# Designing a minibinder against the Tol-pal system-associated acyl-CoA thioesterase

The target is the Tol-pal system-associated acyl-CoA thioesterase from Pseudomonadota.

Target sequence: MRVYYEDTDAGGVAYHTSYLRWFERGRTEWLRALGFGQAELTERTGRLFVVRSLSVDYLAPARLDDRLQVLTRAARRGRARLCFHQETHALAPAEATLCRGRVEVVCMDTTGRPRPLPPEICTRLDDVG

Starting binder: GYHLNVDFRKLNRMAFRYIYKRKDKKEIEKAIEKQIEYLAKKRNKDGLIFLLYFVELRIEYNPSLKKFQKRIRKLIKKLQ

Predicted complex (target, then binder):
């Protein structure tokens, strides 16, 4: 992906929230790579993922026109949680690790109560994992 | 470098009830307003950054939230 004007302040440096949005896109693509769309999963199972906590180290600024890669890996935390470890890397014009974080999400039902992860997600995590 | 550390279970629960369930837009705006005031009073920069992120994800289908984006950005800048 690339840093666009909308991601940056007047000085051409990405907002803190831009990194969080790129992490969210990385988690979305991680789930799609396992075969699941978020909206489809919620419609079919009544389950959704909600961010419970974030721990993020902002190591270096992302700048307008930088090319980025978001690395995403996940592990189960009990029956209802996933812990994601994510990094944003600049690839061009210069290589650098821009930020590193842990994102804990909780599986919830449509009433907002924590529920076990859908079994099909657990199966896929065990297969790749 | 900056370290962000947020445990935001209360905001997630509030947002789930008001924003995600698509309840009254005025109730959602009022809840966000209260969170902004609370976090600003506590000078909780990490909480304001997360609240801003939460708002930004939802502007597309609730454009009335855009007023909070600008306001929260100003508050974060003042705490730097």
């Amino acid at each position: 992906m690339r840093v666009y004007y909308e991601d940056t302040d007047a000085g051409g440096v990405a907002y803190h929230t831009s990194y969080l949005r790129w992490f969210e896109r990385g988690r979305t693509e991680w789930l799609r790579a396992l075969g699941f769309g978020q909206a489809e999963l919620t419609e079919r199972t009544g389950r959704l993922f909600v961010v419970r906590s974030l721990s993020v180290d902002y190591l270096a600024p992302a700048r307008l026109d930088d090319r980025l890669q978001v690395l995403t890996r996940a592990a189960r935390r009990g029956r209802a949680r996933l812990c994601f470890h994510q990094e944003t890397h600049a690839l061009a014009p210069a290589e650098a690790t821009l930020c590193r974080g842990r994102v804990e999400v909780v599986c919830m039902d449509t009433t907002g109560r924590p529920r076990p992860l859908p079994p099909e997600i657990c199966t896929r995590l065990d297969d790749v994992g | 470098g900056y370290h962000l550390n947020v445990d935001f279970r209360k905001l997630n629960r509030m947002a789930f009830r008001y924003i995600y369930k698509r309840k009254d837009k005025k109730e959602i705006e009022k809840a966000i307003e209260k969170q902004i005031e609370y976090l600003a009073k506590k000078r909780n920069k990490d909480g304001l950054i997360f609240l801003l992120y939460f708002v930004e994800l939802r502007i597309e289908y609730n454009p009335s939230l855009k007023k909070f984006q600008k306001r929260i950005r100003k508050l974060i800048k003042k705490l730097q």

All structures and binding outcomes here are computed predictions, not measurements.

## The binder's first strand and third helix

Q: Round 1 tries Gly1→Ser/Lys42→Glu/Leu52→Asp. In the binder, Gly1 grazes target Tyr58, Lys42 has no lasting partner, and Leu52 rests against target Thr17. What does this do to predicted binding?

A: It becomes much weaker, so the starting binder remains the working design. Asp52 hydrogen-bonds to target Thr17 while binder Glu56 loses its bond there, an exchange that hardly explains so large a drop.

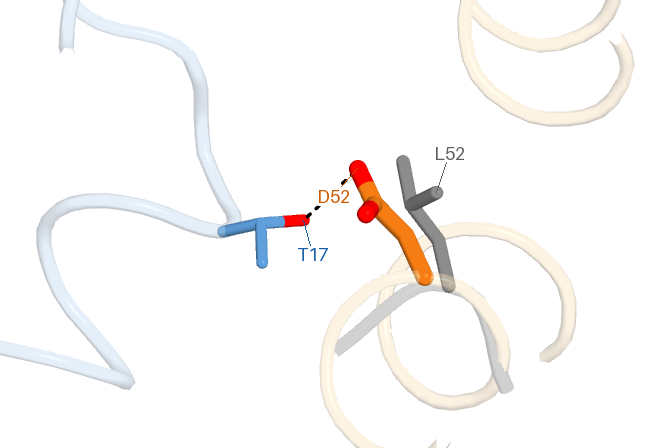
Leu52→Asp beside target Thr17, with the old side chain gray, the new one orange and target residues blue. Each close-up shows one of several predicted models, with close polar atoms joined by dashes; the description keeps to bonds found in a majority of the models.

Q: Round 2 tries Val6→Thr/Leu52→Phe/Arg73→Asn. Val6 pairs its backbone with target Leu54, Leu52 meets target Thr17, and Arg73 lies against target Tyr15. Is predicted affinity enhanced?

A: No, it is greatly diminished. The binder can no longer be placed reliably, and no single substitution can be blamed.

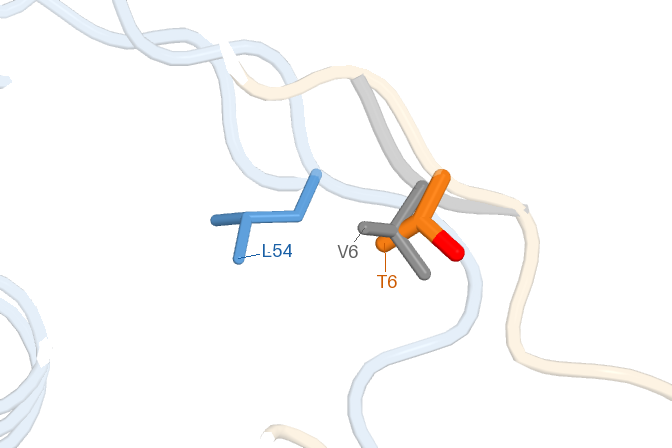
Val6→Thr beside target Leu54.

Q: Round 3 tries Gly1→Ser/Phe8→Ala/Leu52→Asp. Gly1 brushes target Tyr58, Phe8 bonds through its backbone to target Arg52, and Leu52 touches target Thr17. Is modelled binding better or worse?

A: Better, and this becomes the working design. Ala8 keeps the backbone bond and touches target Val51, Asp52 bonds to target Thr17, and binder Leu4 and Val6 settle against target Leu54. Perhaps losing the bulky ring lets the strand sit closer. The contrast with round 1 suggests that Ala8 helps, Glu42 hurts, or both.

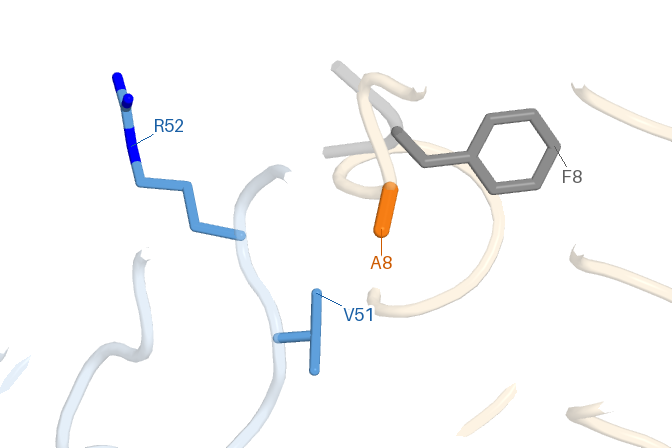
Phe8→Ala beside target Val51 and Arg52.

## The binder's first helix and the strand before it

Q: Round 4 tries Phe16→Leu. The binder's ring nestles among target Leu48, Val50, Met108, Thr110, Thr111 and Gly112. Would you keep the variant or drop it?

A: Drop it, because predicted binding suffers. Leu16 reaches only target Leu48 and Gly112. Leucine is hydrophobic too, but it probably lacks the breadth to cover this patch.

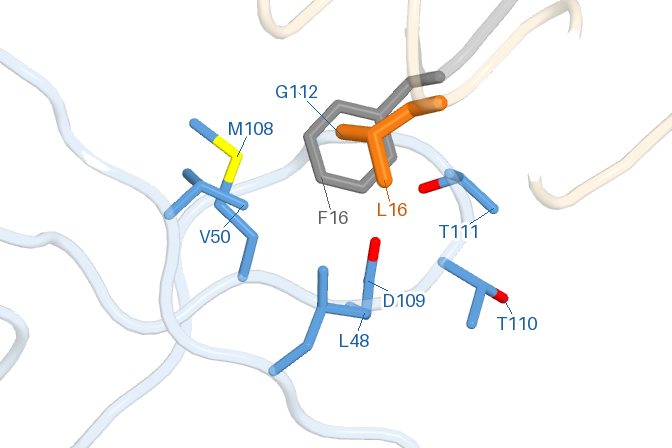
Phe16→Leu among target Leu48, Val50 and Met108 through Gly112.

Q: Round 5 tries Tyr2→Phe. Tyr2 lies against target His16 and Tyr58, sharing a backbone hydrogen bond with the latter. How does computed binding respond?

A: It is essentially unchanged, and the working design keeps Tyr2. Phe2 makes the same contacts, so the hydroxyl appears dispensable.

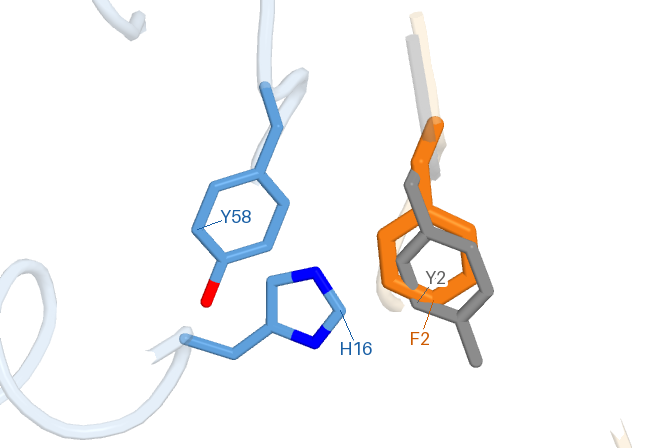
Tyr2→Phe beside target His16 and Tyr58.

Q: Round 6 tries Ala8→Glu/Arg9→Ile/Tyr53→Trp. Ala8 meets target Val51 and Arg52, Arg9 also touches target Arg52, and Tyr53 covers target Leu20, Arg21 and Glu24. Does predicted affinity rise?

A: No, it falls sharply, and the model finds no dependable binding position. Larger side chains at binder positions 8 and 53 might crowd the interface, but that is a guess.

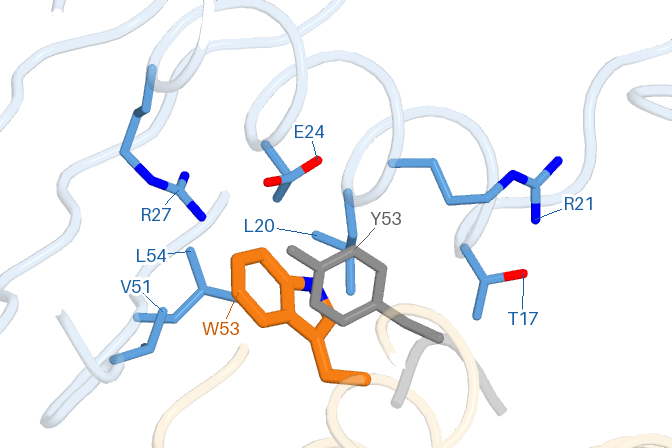
Tyr53→Trp with nearby target residues including Leu20, Arg21 and Glu24.

Q: Round 7 tries Arg9→Val. Arg9 leans on target Arg52, putting like charges close together. Does this leave predicted binding better or worse?

A: Worse, so Arg9 stays. Val9 still touches target Arg52 and removes the apparent repulsion, so the contacts do not explain the loss. One possibility is that valine, which branches near the backbone, suits the binder's helix less well.

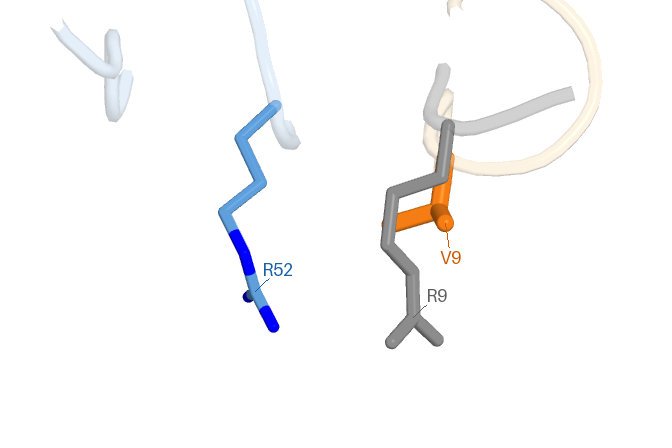
Arg9→Val beside target Arg52.

## Around target Thr17 and the binder's periphery

Q: Round 8 tries Asp52→Ser. The binder's Asp52 sits against target Thr17 and hydrogen-bonds to it. Keep it or drop it?

A: Keep it: predicted binding improves, and Ser52 joins the working design. Serine only skims target Thr17, while binder Glu56 moves against that residue and regains its hydrogen bond. A small, neutral side chain may leave Glu56 room without putting another negative charge nearby.

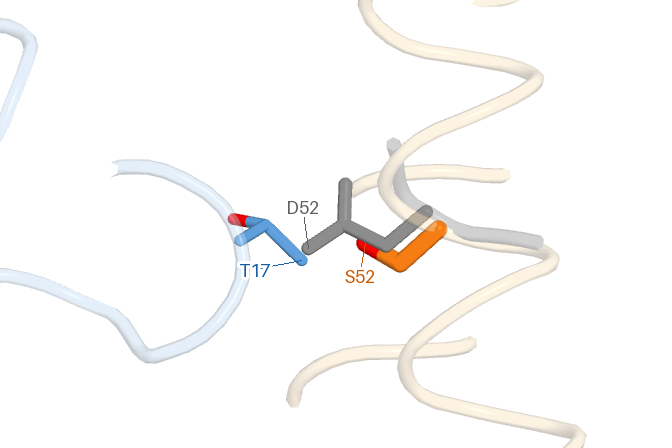
Asp52→Ser beside target Thr17.

Q: Round 9 tries Tyr2→Leu/Tyr53→Met/Leu57→Asp. Tyr2 contacts target His16 and Tyr58, Tyr53 spans target Thr17, Leu20 and Arg21, and Leu57 grazes that arginine. What happens to modelled binding?

A: It becomes far weaker, with no trustworthy arrangement of the complex. Losing both aromatic rings could matter, as could putting a charge in place of the binder's leucine.

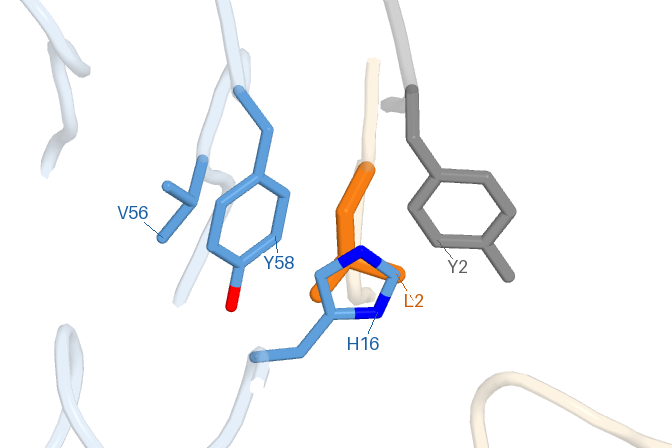
Tyr2→Leu, laid onto the earlier design's pose, beside target His16, Val56 and Tyr58.

Q: Round 10 tries Lys78→Glu. Lys78, in the binder's fourth helix, makes no persistent contact with the target. Is computed affinity enhanced?

A: No, it is comparable, and Lys78 stays. Glu78 also finds no partner, which probably explains why reversing the charge matters so little.

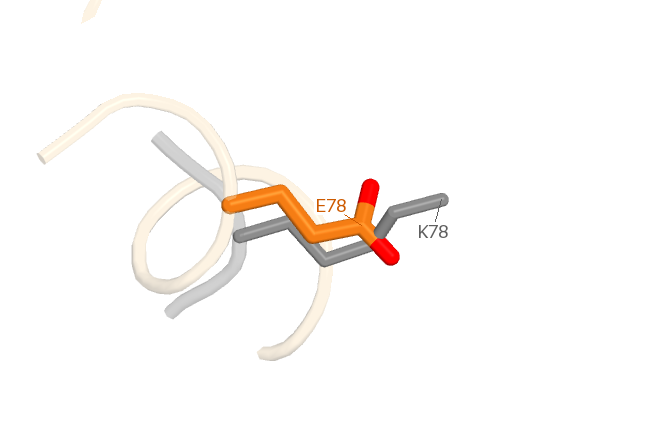
Lys78→Glu, with no target residue close enough to draw.

## Along the target's strands and loops

Q: Round 11 tries Tyr2→Phe/Val6→His/Arg73→Ser. Tyr2 meets target His16 and Tyr58, Val6 pairs with and rests on target Leu54, and Arg73 touches target Tyr15. Better or worse in the prediction?

A: Much worse, and the binder's placement becomes uncertain. Phe2 alone was harmless in round 5, so suspicion falls on His6, Ser73 or the combination.

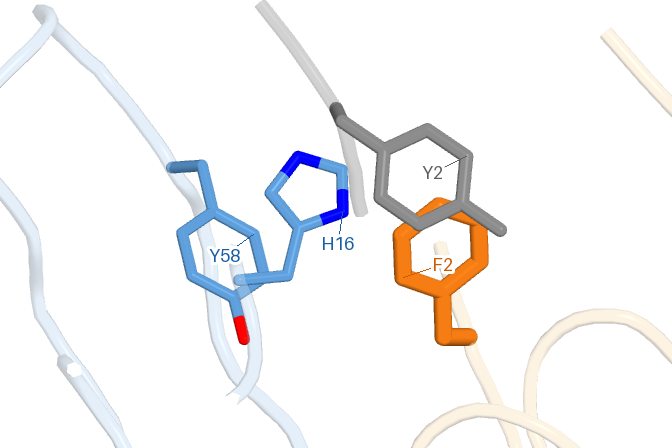
Tyr2→Phe, laid onto the earlier design's pose, beside target His16 and Tyr58.

Q: Round 12 tries Asn12→Asp/Ile49→Leu/Arg73→Pro. Asn12 touches target Val50 and hydrogen-bonds to the backbone of target Val51. Ile49 and Arg73 meet target His16 and Tyr15, respectively. Would you keep this variant?

A: Drop it, as predicted binding suffers badly. Leu49 keeps its contact, but Asp12 loses the hydrogen bond, Pro73 leaves the target, and binder Phe16 slips off target Leu48, Val50 and Met108. Aspartate lacks asparagine's hydrogen-bond donor and proline disrupts helices, so either could contribute.

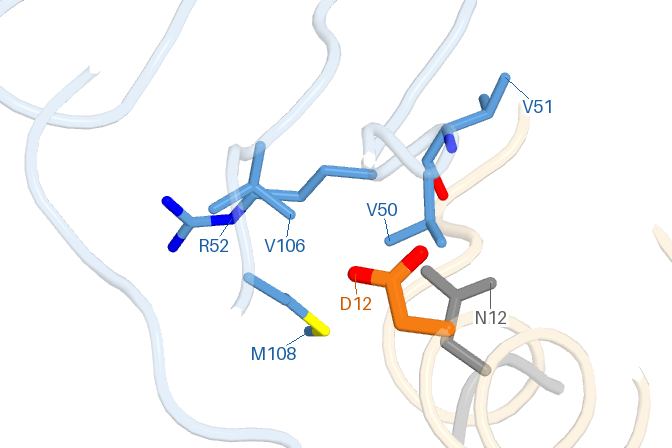
Asn12→Asp with nearby target residues including Val50, Val51 and Arg52.

Q: Round 13 tries Tyr2→His/Ala8→Gly/Phe16→Ala. Tyr2 lies against target His16 and Tyr58, Ala8 against target Arg52, and Phe16 across the patch around target Leu48 and Met108. What is the consequence for predicted binding?

A: It weakens greatly. His2 preserves its contacts, Gly8 retains only a backbone bond, and Ala16 merely brushes target Thr110 through Gly112. Given round 4, the vacated patch is a likely contributor.

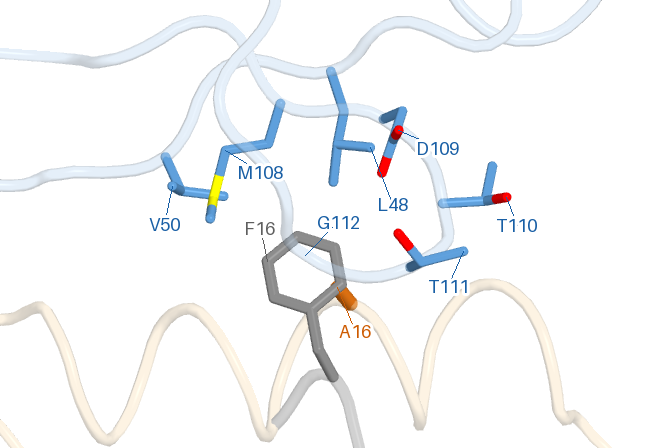
Phe16→Ala among target Leu48, Val50 and Met108 through Gly112.

Q: Round 14 tries Leu4→Phe/Asn12→Pro/Leu57→Pro. Leu4 sits among target Leu20, Leu54, Val56 and Tyr58, Asn12 meets target Val50 and Val51, and Leu57 skims target Arg21. Does modelled affinity improve?

A: No, it is severely diminished, and no convincing complex emerges. Both prolines land in binder helices, so a damaged fold is plausible.

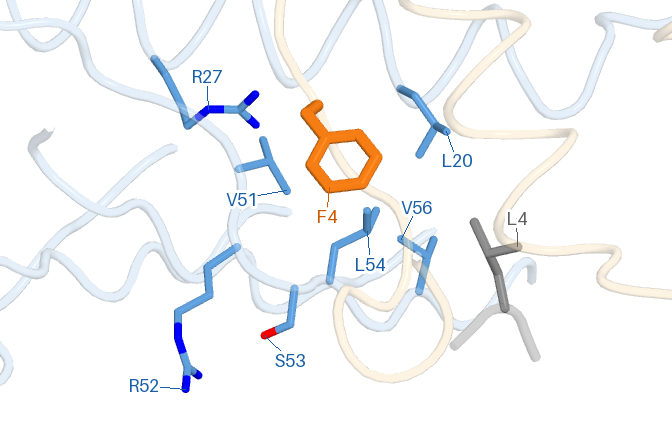
Leu4→Phe, laid onto the earlier design's pose, with target residues including Leu20, Leu54 and Val56.

Q: Round 15 tries Arg9→Trp/Phe16→Asn/Ser52→Leu. Arg9 touches target Arg52, Phe16 covers the patch around target Leu48 and Met108, and Ser52 grazes target Thr17. Is predicted binding better or worse?

A: Far worse. Trp9 adds contacts with target Val106 and Met108, but Asn16 holds only target Leu48. Leu52 settles on target Thr17 as binder Glu56 loses some contact there. The losses seem to outweigh whatever tryptophan offers.

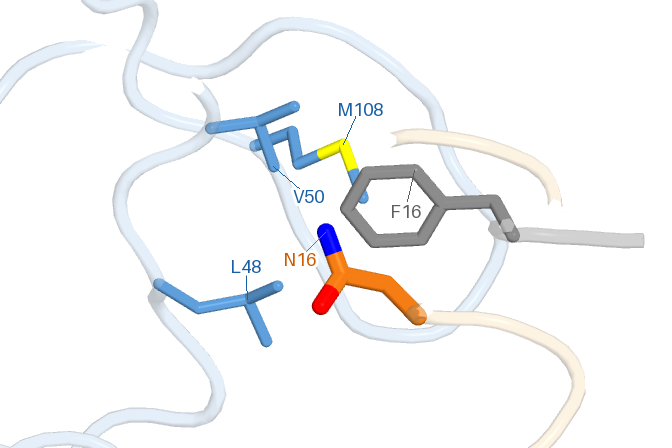
Phe16→Asn, with the old binder laid onto the new pose, beside target Leu48, Val50 and Met108.

## A binder loop and the hydrophobic contacts

Q: Round 16 tries Lys21→Gly. Lys21 occupies a binder loop and has no regular partner on the target. Keep it or drop it?

A: Either would do, since predicted binding hardly shifts, and the working design retains Lys21. Gly21 stays clear of the target too, and the loop apparently tolerates its flexibility.

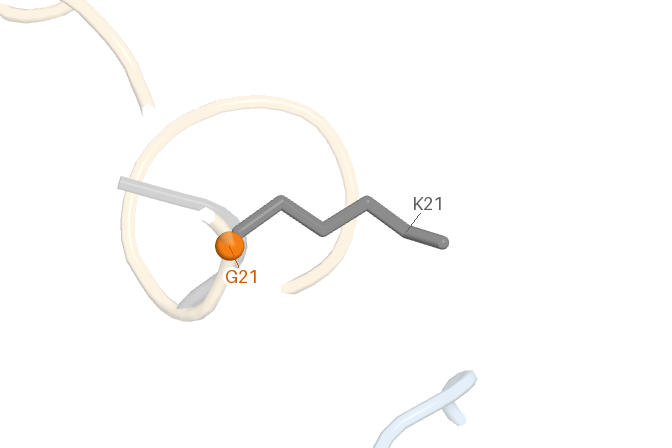
Lys21→Gly, with no target residue near enough to show.

Q: Round 17 tries Val6→Ala/Tyr53→Phe/Arg73→Met. Val6 rests on target Leu54, Tyr53 on target Thr17, Leu20 and Arg21, and Arg73 on target Tyr15. How does computed binding change?

A: It becomes much weaker, and the model cannot settle on where the binder sits. These modest-looking substitutions remove hydrophobic bulk, a hydroxyl and a charge, whose effects cannot be separated.

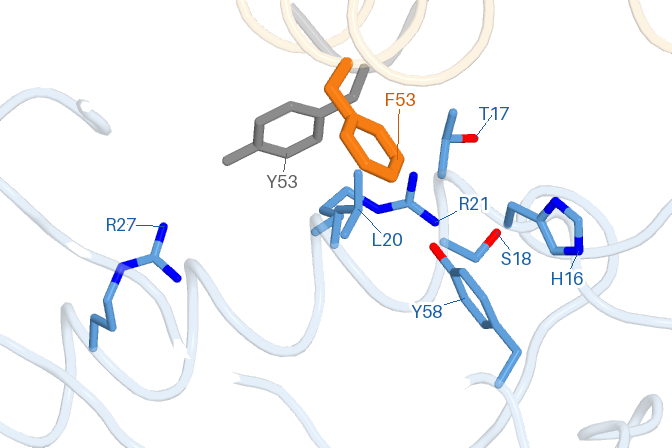
Tyr53→Phe, laid onto the earlier design's pose, with target residues including Thr17, Leu20 and Arg21.

Q: Round 18 tries Leu4→Phe/Asn5→Ser/Phe16→Glu. Leu4 contacts target Leu20, Leu54, Val56 and Tyr58, Asn5 brushes target Leu54 and Ser55, and Phe16 covers the patch around target Leu48 and Met108. Is predicted affinity enhanced?

A: No, it is greatly reduced. Phe4 and Ser5 keep their predecessors' contacts, while Glu16 touches only target Gly112. A charge on this partly hydrophobic patch is the likeliest cause, though it is not tested alone.

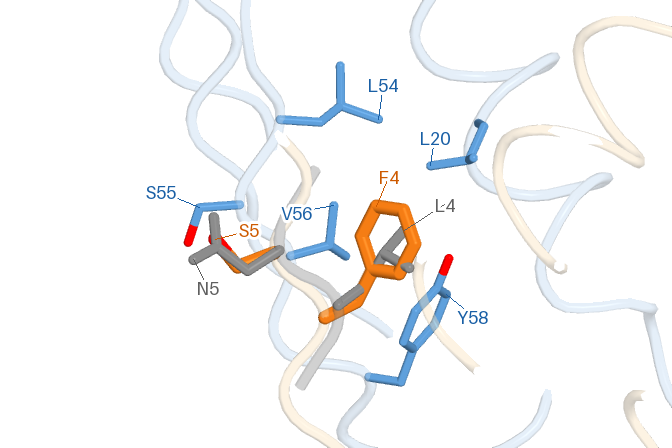
Leu4→Phe/Asn5→Ser beside target Leu20, Leu54, Ser55, Val56 and Tyr58.

## What this target wants from a binder

The best design comes from round 8 and differs from the start by Gly1→Ser/Phe8→Ala/Leu52→Ser. It is predicted to bind far better than the starting binder, with a confidently modelled interface.

Final binder: SYHLNVDARKLNRMAFRYIYKRKDKKEIEKAIEKQIEYLAKKRNKDGLIFLSYFVELRIEYNPSLKKFQKRIRKLIKKLQ

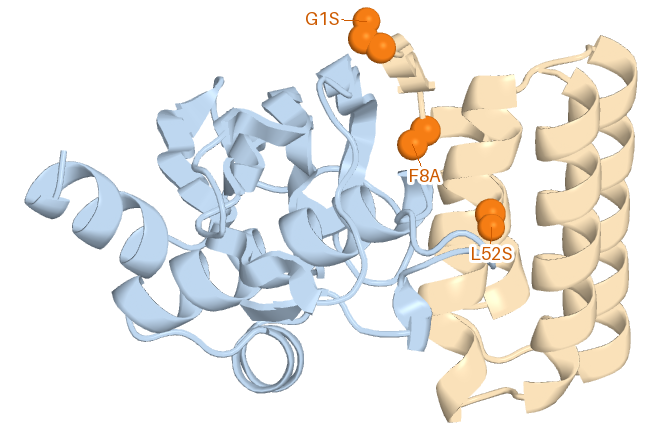
The final complex, with the target pale blue, the binder pale orange and side chains that differ from the start as orange spheres.

The predictions favor a binder strand that pairs with the target's backbone, joining binder positions 2, 4, 6 and 8 to target Tyr58, Val56, Leu54 and Arg52. Tyrosine or phenylalanine serves at position 2. The best design has hydrophobic Leu4 and Val6 and a small Ala8, though none is tested alone.

In the binder's first helix, the predictions favor a broad aromatic ring at position 16, covering target Leu48, Val50 and the stretch from Met108 to Gly112. Arginine beats valine at position 9 despite the neighboring positive charge, and Asn12 supplies a hydrogen bond to the target's backbone.

In the third helix, they favor small, neutral serine over aspartate at binder position 52, with Glu56 bonding to target Thr17 and forming a salt bridge with target Arg21. Binder Tyr53 and Arg73 look worth preserving, although they only ever change alongside other residues.

The modelled results argue against shrinking or charging binder Phe16 and, more tentatively, against prolines in the helices. Substitutions away from the interface, at binder positions 21 and 78, bring no predicted gain.